Student: The target is a DUF3211 domain-containing protein from Sulfolobaceae: MSQIPRVSYIIEKIEPMVINFRIEDENITVRIFLIPIAVYSQDINNITPIVRVVMAVDTDKPRLGELCNPAKMVSHRAFIPSINEVNEGGTVIKVNEKKFLLKLKITNINVYTDLRDELGNPCVNISWILLTTAE

The starting nanobody, numbered sequentially along its chain, is: QVQLVESGGGLVQAGGSLRLSCAASGFTNDNLWIHWYRQAPGKEREWVAAIDWRTGGTHYADSVKGRFTISRDNAKNTVYLQMNSLKPEDTAVYYCNVNEMVTPNAWQEYWGQGTQVTVSS

In silico complex, binder last:
């Protein structure tokens, strides 16, 4: 990082990854946005993006529950959803004349339907890999 | 990118002690929970202990209370698991796991590669 120069970039598109699934009678949507905050590059074919992630978890059946906390996750049932519908989304940036696609590959999702935020949305714990490809 | 590196595993006699380390880097904030999990052959992965990085609060599974201690060293970005009075049933691969808060109800999870602990009788 410190040896590679920081470069200017243009954000051309931010499209969230959208994951829909059902647990019991509840339909849950997870939206994940990849927001570039800096880009480093030593050559035009390879970039190192620095990305902030924003997630939103939504439900069609908001309800009160115990407040979400990783210590509580270990003592509450975790559901691993069957992910049948995914809009992969992605963020497109341009460095000079070259475009790059930033996207996620999800490796695990645990959902804790007995843990809720103050708006009644369920608690989630997600693992992913960030992929950067030239277009 | 987040990196988790475990170390300190090995072979030890029953009644002995080991200290595991998890060096953590690349996080974007300090709203982190660091866990140790373990998995014995043929068994499901089992939670062992957790520490809230921000506050230092600790939590333990009943099976290890009084024998294991989780702690942190902020200067080294490292979490430790001190395992005392080890038993053969503590034999497992021990994994460092981190939950990084994205929002209060959405956490990003990271796993280390694991370190083997073998307790001989």

All structures and outcomes here are computed, and none comes from an experiment.

What does N105W do? The binder's Asn105, in CDR3, touches the target's Cys68 and hydrogen-bonds to Asp117 and the backbones of Pro122 and Val124.

Tutor: Predicted binding is much weaker, and no reliable pose emerges. A bulky indole probably cannot replace a small amide in that polar niche. The starting sequence remains the working design.

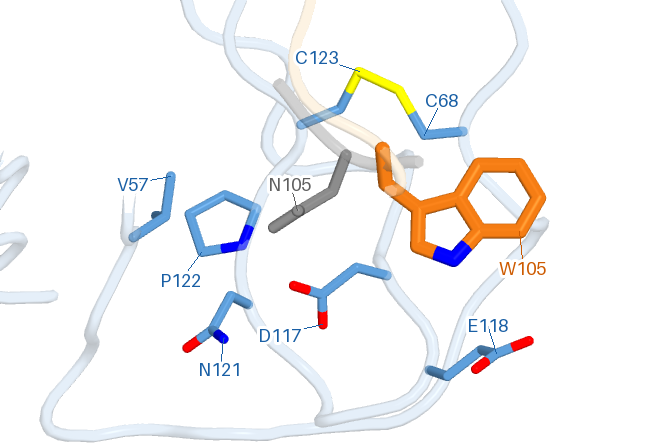
N105W near the target's Cys68, Asp117 and Pro122, with the old side chain gray, the new one orange and target residues blue. Throughout, dashed lines are the polar contacts of just the one model drawn; the text follows the consensus of the predictions, so the two can differ.

Student: What about Q108G? This CDR3 glutamine rests against the target's Trp128.

Tutor: Predicted binding is stronger, so this becomes the working design. Gly108 only grazes the target's Met55, Asn125, Ile126 and Trp128. Losing the side chain may let the neighboring binder backbone settle against the target's strand.

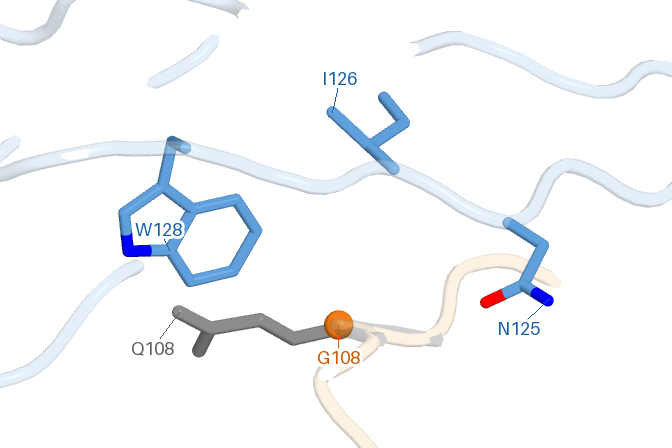
Q108G beside the target's Asn125, Ile126 and Trp128.

Student: And W33S+G56D+W107F? Trp33 in CDR1 touches the target's Pro70 and Ala71, while Gly56 in CDR2 has no lasting contact. Trp107 in CDR3 meets the target's Pro70 and Met73 and pairs its backbone with Val124 and Ile126.

Tutor: This mutant is dropped, with far weaker predicted binding. Phe107 keeps those contacts and adds the target's Cys68, and Asp56 makes none. Ser33 retains only Pro70, while the binder's His35, His59 and Asn99 leave the target's helix. A looser hold there may be responsible, but no substitution is isolated.

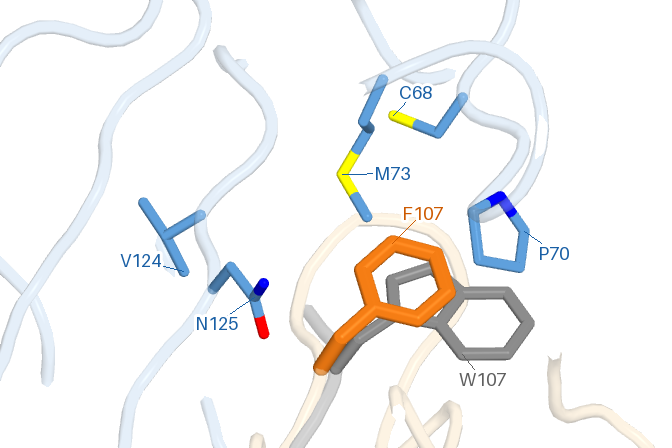
W107F with the target's Cys68, Pro70 and Met73.

Student: How does P104T fare? Pro104 in CDR3 just brushes the target's Cys68.

Tutor: Predicted binding is essentially unchanged, and proline stays. Threonine lightly touches the target's Cys68 and Asp117, suggesting that neither side chain contributes much.

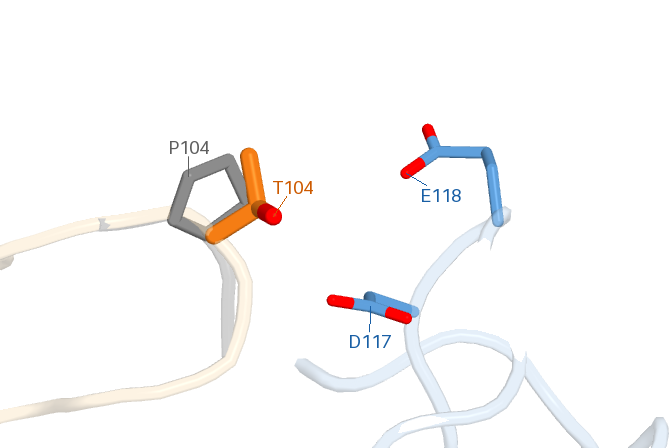
P104T near the target's Asp117 and Glu118.

Student: What happens with H35W+N99H+P104E? His35 in CDR1 and Asn99 in CDR3 both touch the target's Pro70, Asn99 hydrogen-bonds to its Asn125, and Pro104 skims its Cys68.

Tutor: Predicted binding is weaker, so none is kept. Trp35 spreads over the target's Pro70, Ala71 and Val74, and His99 preserves asparagine's contacts. Glu104 lands near the target's Glu118, so charge repulsion is plausible, though crowding by the larger rings could also matter.

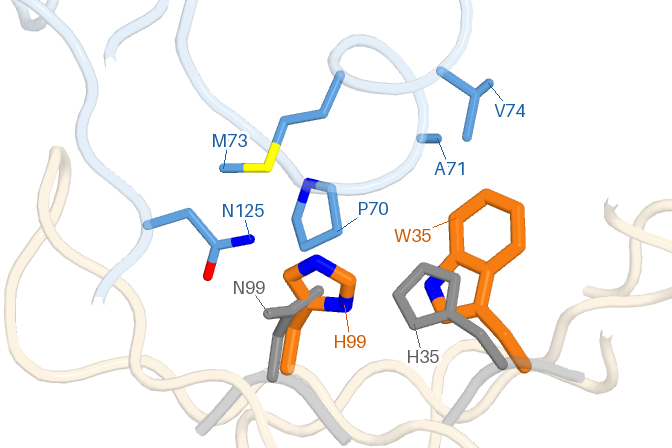
N99H and H35W with the target's Pro70, Ala71, Val74 and Asn125.

Student: And N99E+G108Q? Asn99 links the target's Pro70 and Asn125, while Gly108 lies lightly along its strand near Trp128.

Tutor: The pair weakens predicted binding and is set aside. Glu99 keeps asparagine's contacts and Gln108 returns to the target's Trp128, but the binder's Glu109 loses its hydrogen bond to Asn125. Undoing the earlier glycine gain could be explanation enough, so glutamate's effect is uncertain.

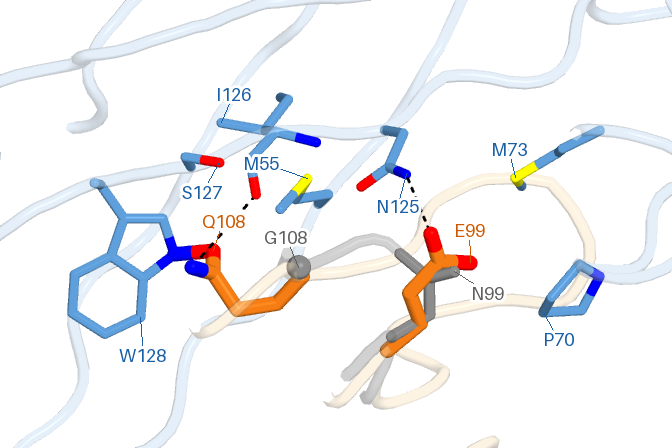
G108Q and N99E with the target's Pro70, Asn125 and Trp128.

Student: What does V102I do? Val102 in CDR3 sits against the target's Val54 and Met55.

Tutor: It strengthens predicted binding and joins the working design. Isoleucine touches the same residues, and its extra carbon probably covers this hydrophobic patch more fully.

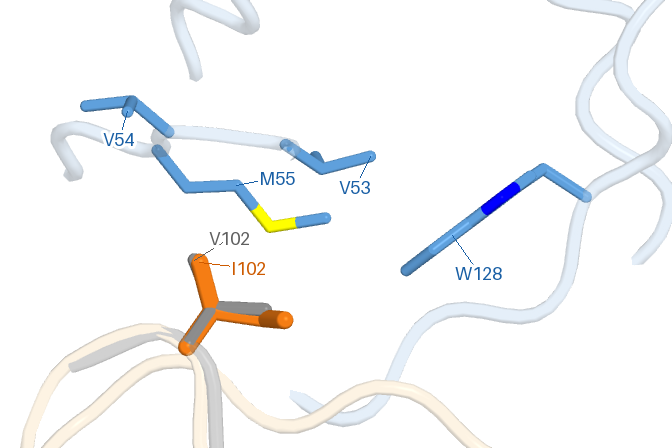
V102I beside the target's Val54 and Met55.

Student: How about N105D? Asn105 still hydrogen-bonds to the target's Asp117 and the backbones of Pro122 and Val124.

Tutor: Predicted binding becomes much weaker, so asparagine stays. The nanobody adopts a different pose, with the Asp105 backbone bonding to the target's Met55. Aspartate matches asparagine in size, but cannot donate side-chain hydrogen bonds and would face the negative Asp117. As with tryptophan, losing the amide seems costly.

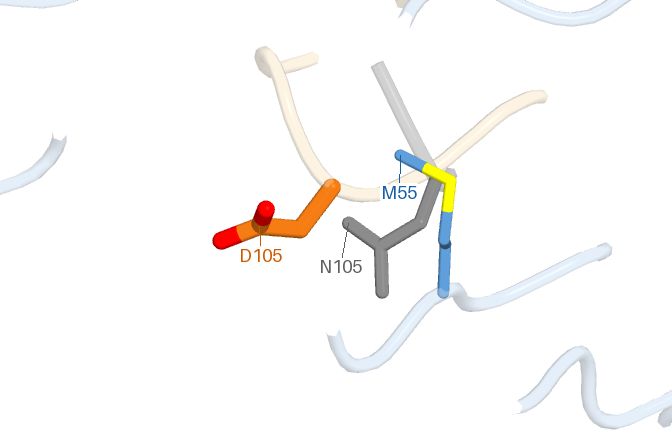
N105D with the target's Met55, the old binder laid onto the new pose.

Student: What about A106V+W107F? Ala106 in CDR3 touches the target's Met55, and Trp107 meets its Pro70 and Met73 while pairing with its strand.

Tutor: Predicted binding is stronger, and both carry forward. Val106 reaches the target's Val57 as well as Met55, and Phe107 adds Cys68 while preserving the backbone pairing. Better hydrophobic fit may outweigh a few contacts lost elsewhere, though the credit cannot be divided. Phenylalanine is evidently tolerated, which shifts suspicion in the earlier triple toward W33S or G56D.

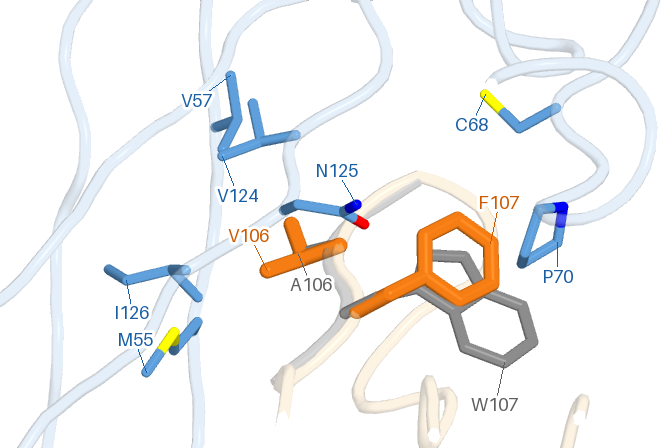
W107F and A106V with the target's Met55, Val57, Cys68 and Pro70.

Student: And I102M+N105Q+Y110M? Ile102 touches the target's Met55 and Trp128, Asn105 sits by its Asp117 and bonds to Pro122 and Val124, and Tyr110 in CDR3 grazes its Trp128.

Tutor: Predicted binding is far weaker, with no dependable pose, and the mutant is discarded. Glutamine retains an amide but may be too long for the niche. That fits the other replacements of Asn105, although either methionine could contribute.

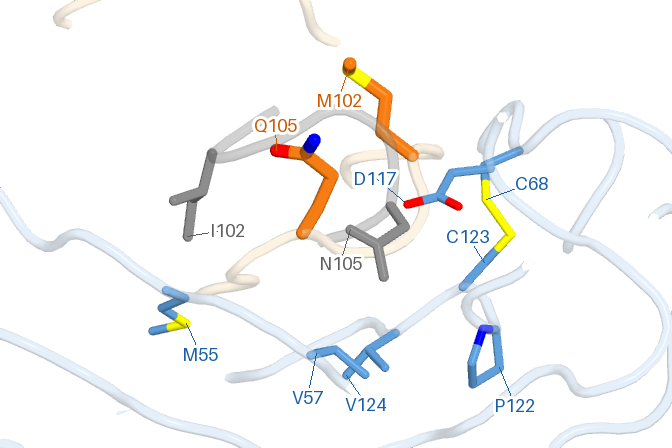
N105Q and I102M laid onto the earlier design's pose, near the target's Met55, Asp117 and Pro122.

Student: What comes of G57S+H59Y+T103S? In CDR2, Gly57 has no lasting contact and His59 touches the target's Ala71. Thr103 in CDR3 brushes its Met55.

Tutor: The result is stronger predicted binding, and all three enter the working design. Ser57 stays clear of the target, Tyr59 touches Ala71, and Ser103 brushes Met55. Tyrosine might cover the helix better, but these unchanged partners do not explain the gain.

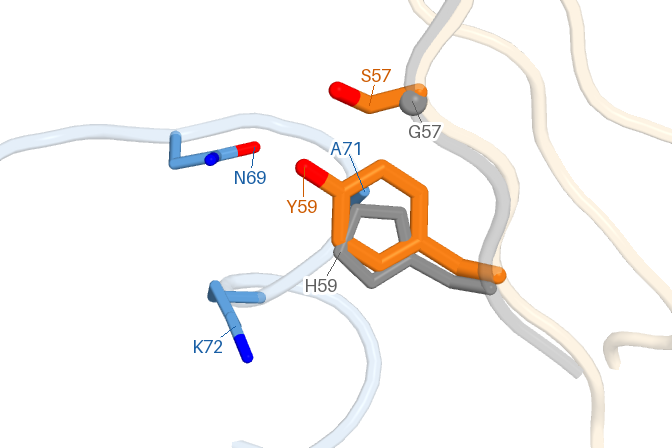
H59Y and G57S near the target's Asn69, Ala71 and Lys72.

Student: How does P104I+F107Y+G108D fare? Pro104 skims the target's Cys68 and Asp117, Phe107 nestles among its Cys68, Pro70 and Met73, and Gly108 grazes its Ile126 and Trp128.

Tutor: Predicted binding is much weaker, so nothing is retained. The pose shifts: Ile104 meets the target's Cys68, Asn69 and Pro70, Tyr107 moves to Val53, Met55, Asn125 and Ile126, and Asp108 forms a salt bridge with Arg52. These contacts apparently cannot make up for the original CDR3 arrangement, including its backbone bond to Val124.

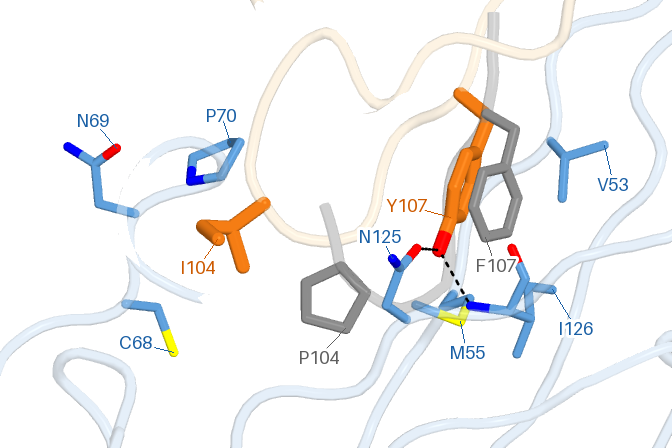
F107Y and P104I with the target's Val53, Met55, Cys68 and Pro70, the old binder laid onto the new pose.

Student: And N99L+G108Y? Asn99 touches the target's Pro70 and hydrogen-bonds to its Asn125, while Gly108 lies near its Ile126 and Trp128.

Tutor: This pair is left behind, as predicted binding is far weaker. Leu99 touches the same partners without the hydrogen bond. Tyr108 contacts the target's Ser127 and Trp128, bonding to the latter's backbone, while the binder's Tyr110 loses Trp128. The missing bond and the added bulk could each hurt.

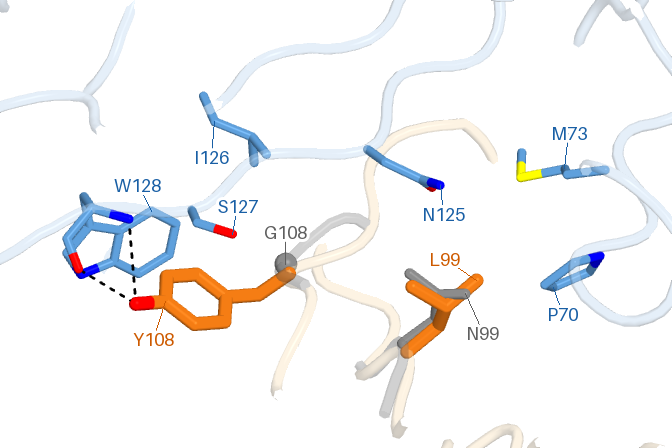
N99L and G108Y with the target's Pro70, Asn125, Ser127 and Trp128.

Student: What does S103R do? Ser103 makes only slight contact with the target's Met55.

Tutor: It greatly weakens predicted binding, so serine stays. The pose shifts, and arginine merely grazes the target's Met55 and Ala56. A long, charged side chain probably fits poorly beside this nonpolar surface.

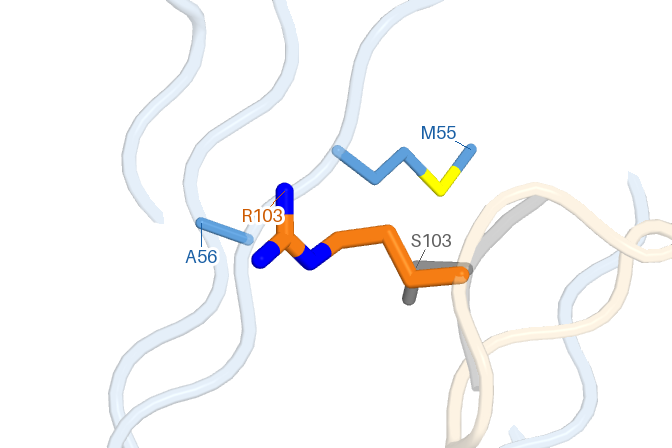
S103R beside the target's Met55 and Ala56.

Student: What about F107V+Y110L? Phe107 contacts the target's Cys68, Pro70 and Met73 and pairs with its strand, and Tyr110 now rests on its Trp128.

Tutor: Predicted binding is much weaker, and both aromatics stay. In a shifted pose, Val107 touches only the target's Asn125, the backbone pairing there is gone, and Leu110 has no lasting contact. Valine may be too short to reach the helix, though losing either ring could matter.

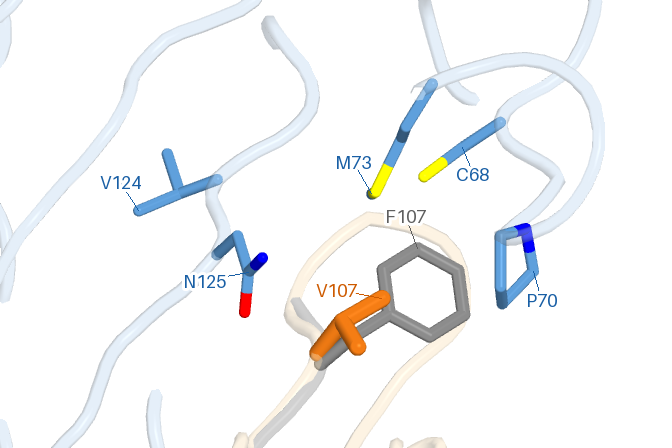
F107V with the target's Cys68, Pro70, Met73 and Asn125.

Student: And P104G+Y110F? Pro104 brushes the target's Cys68 and Asp117, and Tyr110 lies against its Trp128.

Tutor: Far weaker predicted binding leaves the working design as it is. Gly104 still skims Cys68, but Phe110 leaves Trp128, and the binder's Asn99 loses the target's Pro70 and Asn125, despite some new contacts around Asn69 and Ala71. Glycine may loosen the loop, or tyrosine's hydroxyl may help position it.

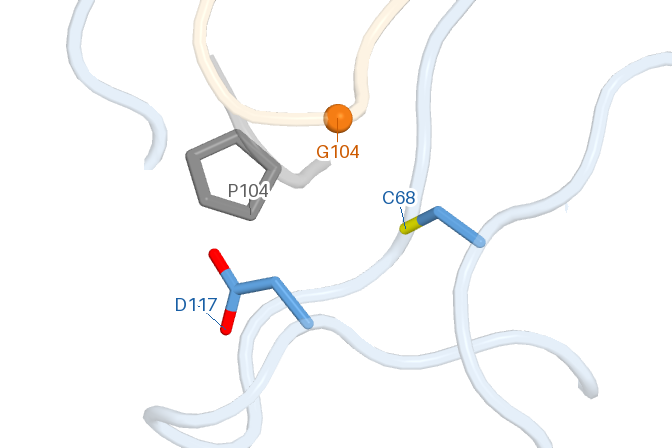
P104G near the target's Cys68 and Asp117.

Student: How about G108A? Gly108 is in light contact with the target's Ile126 and Trp128.

Tutor: Predicted binding is weaker, so glycine stays. Ala108 meets the target's Trp128 and the binder's Glu109 regains its bond to Asn125, but Tyr110 loses Trp128. Even a methyl group seems to disturb the fit or restrict the backbone, consistent with the larger residues tried here.

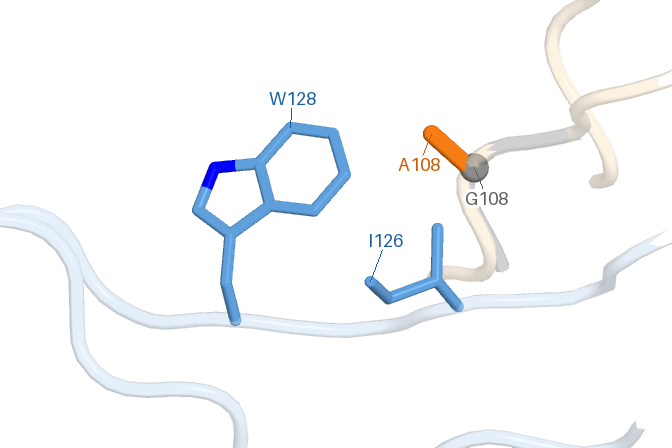
G108A beside the target's Ile126 and Trp128.

Student: What happens with Y59W+N99K+F107Y? Tyr59 touches the target's Ala71, Asn99 links its Pro70 and Asn125, and Phe107 sits among its Cys68, Pro70 and Met73.

Tutor: Predicted binding is much weaker, and none is adopted. Trp59 keeps Ala71. Lys99 adds Met73 but loses the hydrogen bond to Asn125, Tyr107 loses Cys68, and the binder's His35 leaves Pro70. Crowding a charge and a hydroxyl against this hydrophobic patch may be costly, though neither is isolated.

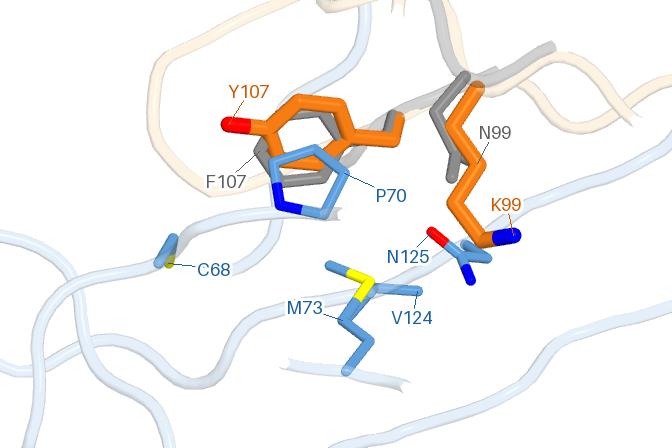
F107Y and N99K with the target's Cys68, Pro70, Met73 and Asn125.

Student: Which design is best overall?

Tutor: The one carrying G57S+H59Y+V102I+T103S+A106V+W107F+Q108G. Its predicted binding is far stronger than the starting design's, and its interface is modelled with confidence: QVQLVESGGGLVQAGGSLRLSCAASGFTNDNLWIHWYRQAPGKEREWVAAIDWRTGSTYYADSVKGRFTISRDNAKNTVYLQMNSLKPEDTAVYYCNVNEMISPNVFGEYWGQGTQVTVSS

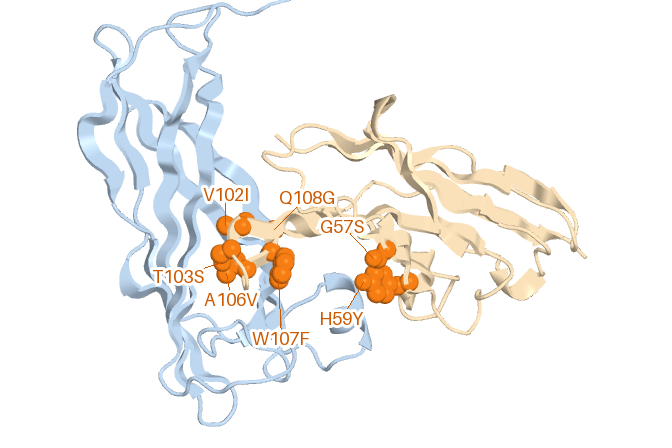
The final complex, with the target pale blue, the binder pale orange and side chains that differ from the start as orange spheres.

Student: So what does this target want from a binder?

Tutor: The predictions favor a CDR3 that pairs its backbone with the target's Val124 and Ile126, through binder positions 105, 107 and 109. Asn105 looks especially important, its short, neutral amide fitting beside the target's Asp117 and Pro122. Position 108 does best as glycine.

Around that strand, they favor branched hydrophobic residues, with Ile102 on the target's Met55 and Val106 on Met55 and Val57, and a large nonpolar ring such as Phe107 against Cys68, Pro70 and Met73. The binder's Trp33, His35, Tyr59 and framework Trp47 cover the target's helix at Pro70, Ala71 and Val74. Asn99 supplies a hydrogen bond to the target's Asn125, Tyr110 meets Trp128, and Thr28 touches Arg52.

They argue against replacing Asn105, adding a side chain at 108 or putting arginine at 103. Less certainly, because the substitutions came in groups, they disfavor negative charge at 104 near the target's Glu118, losing the hydrogen bond at 99, valine or tyrosine at 107, and replacing Trp33 or Tyr110.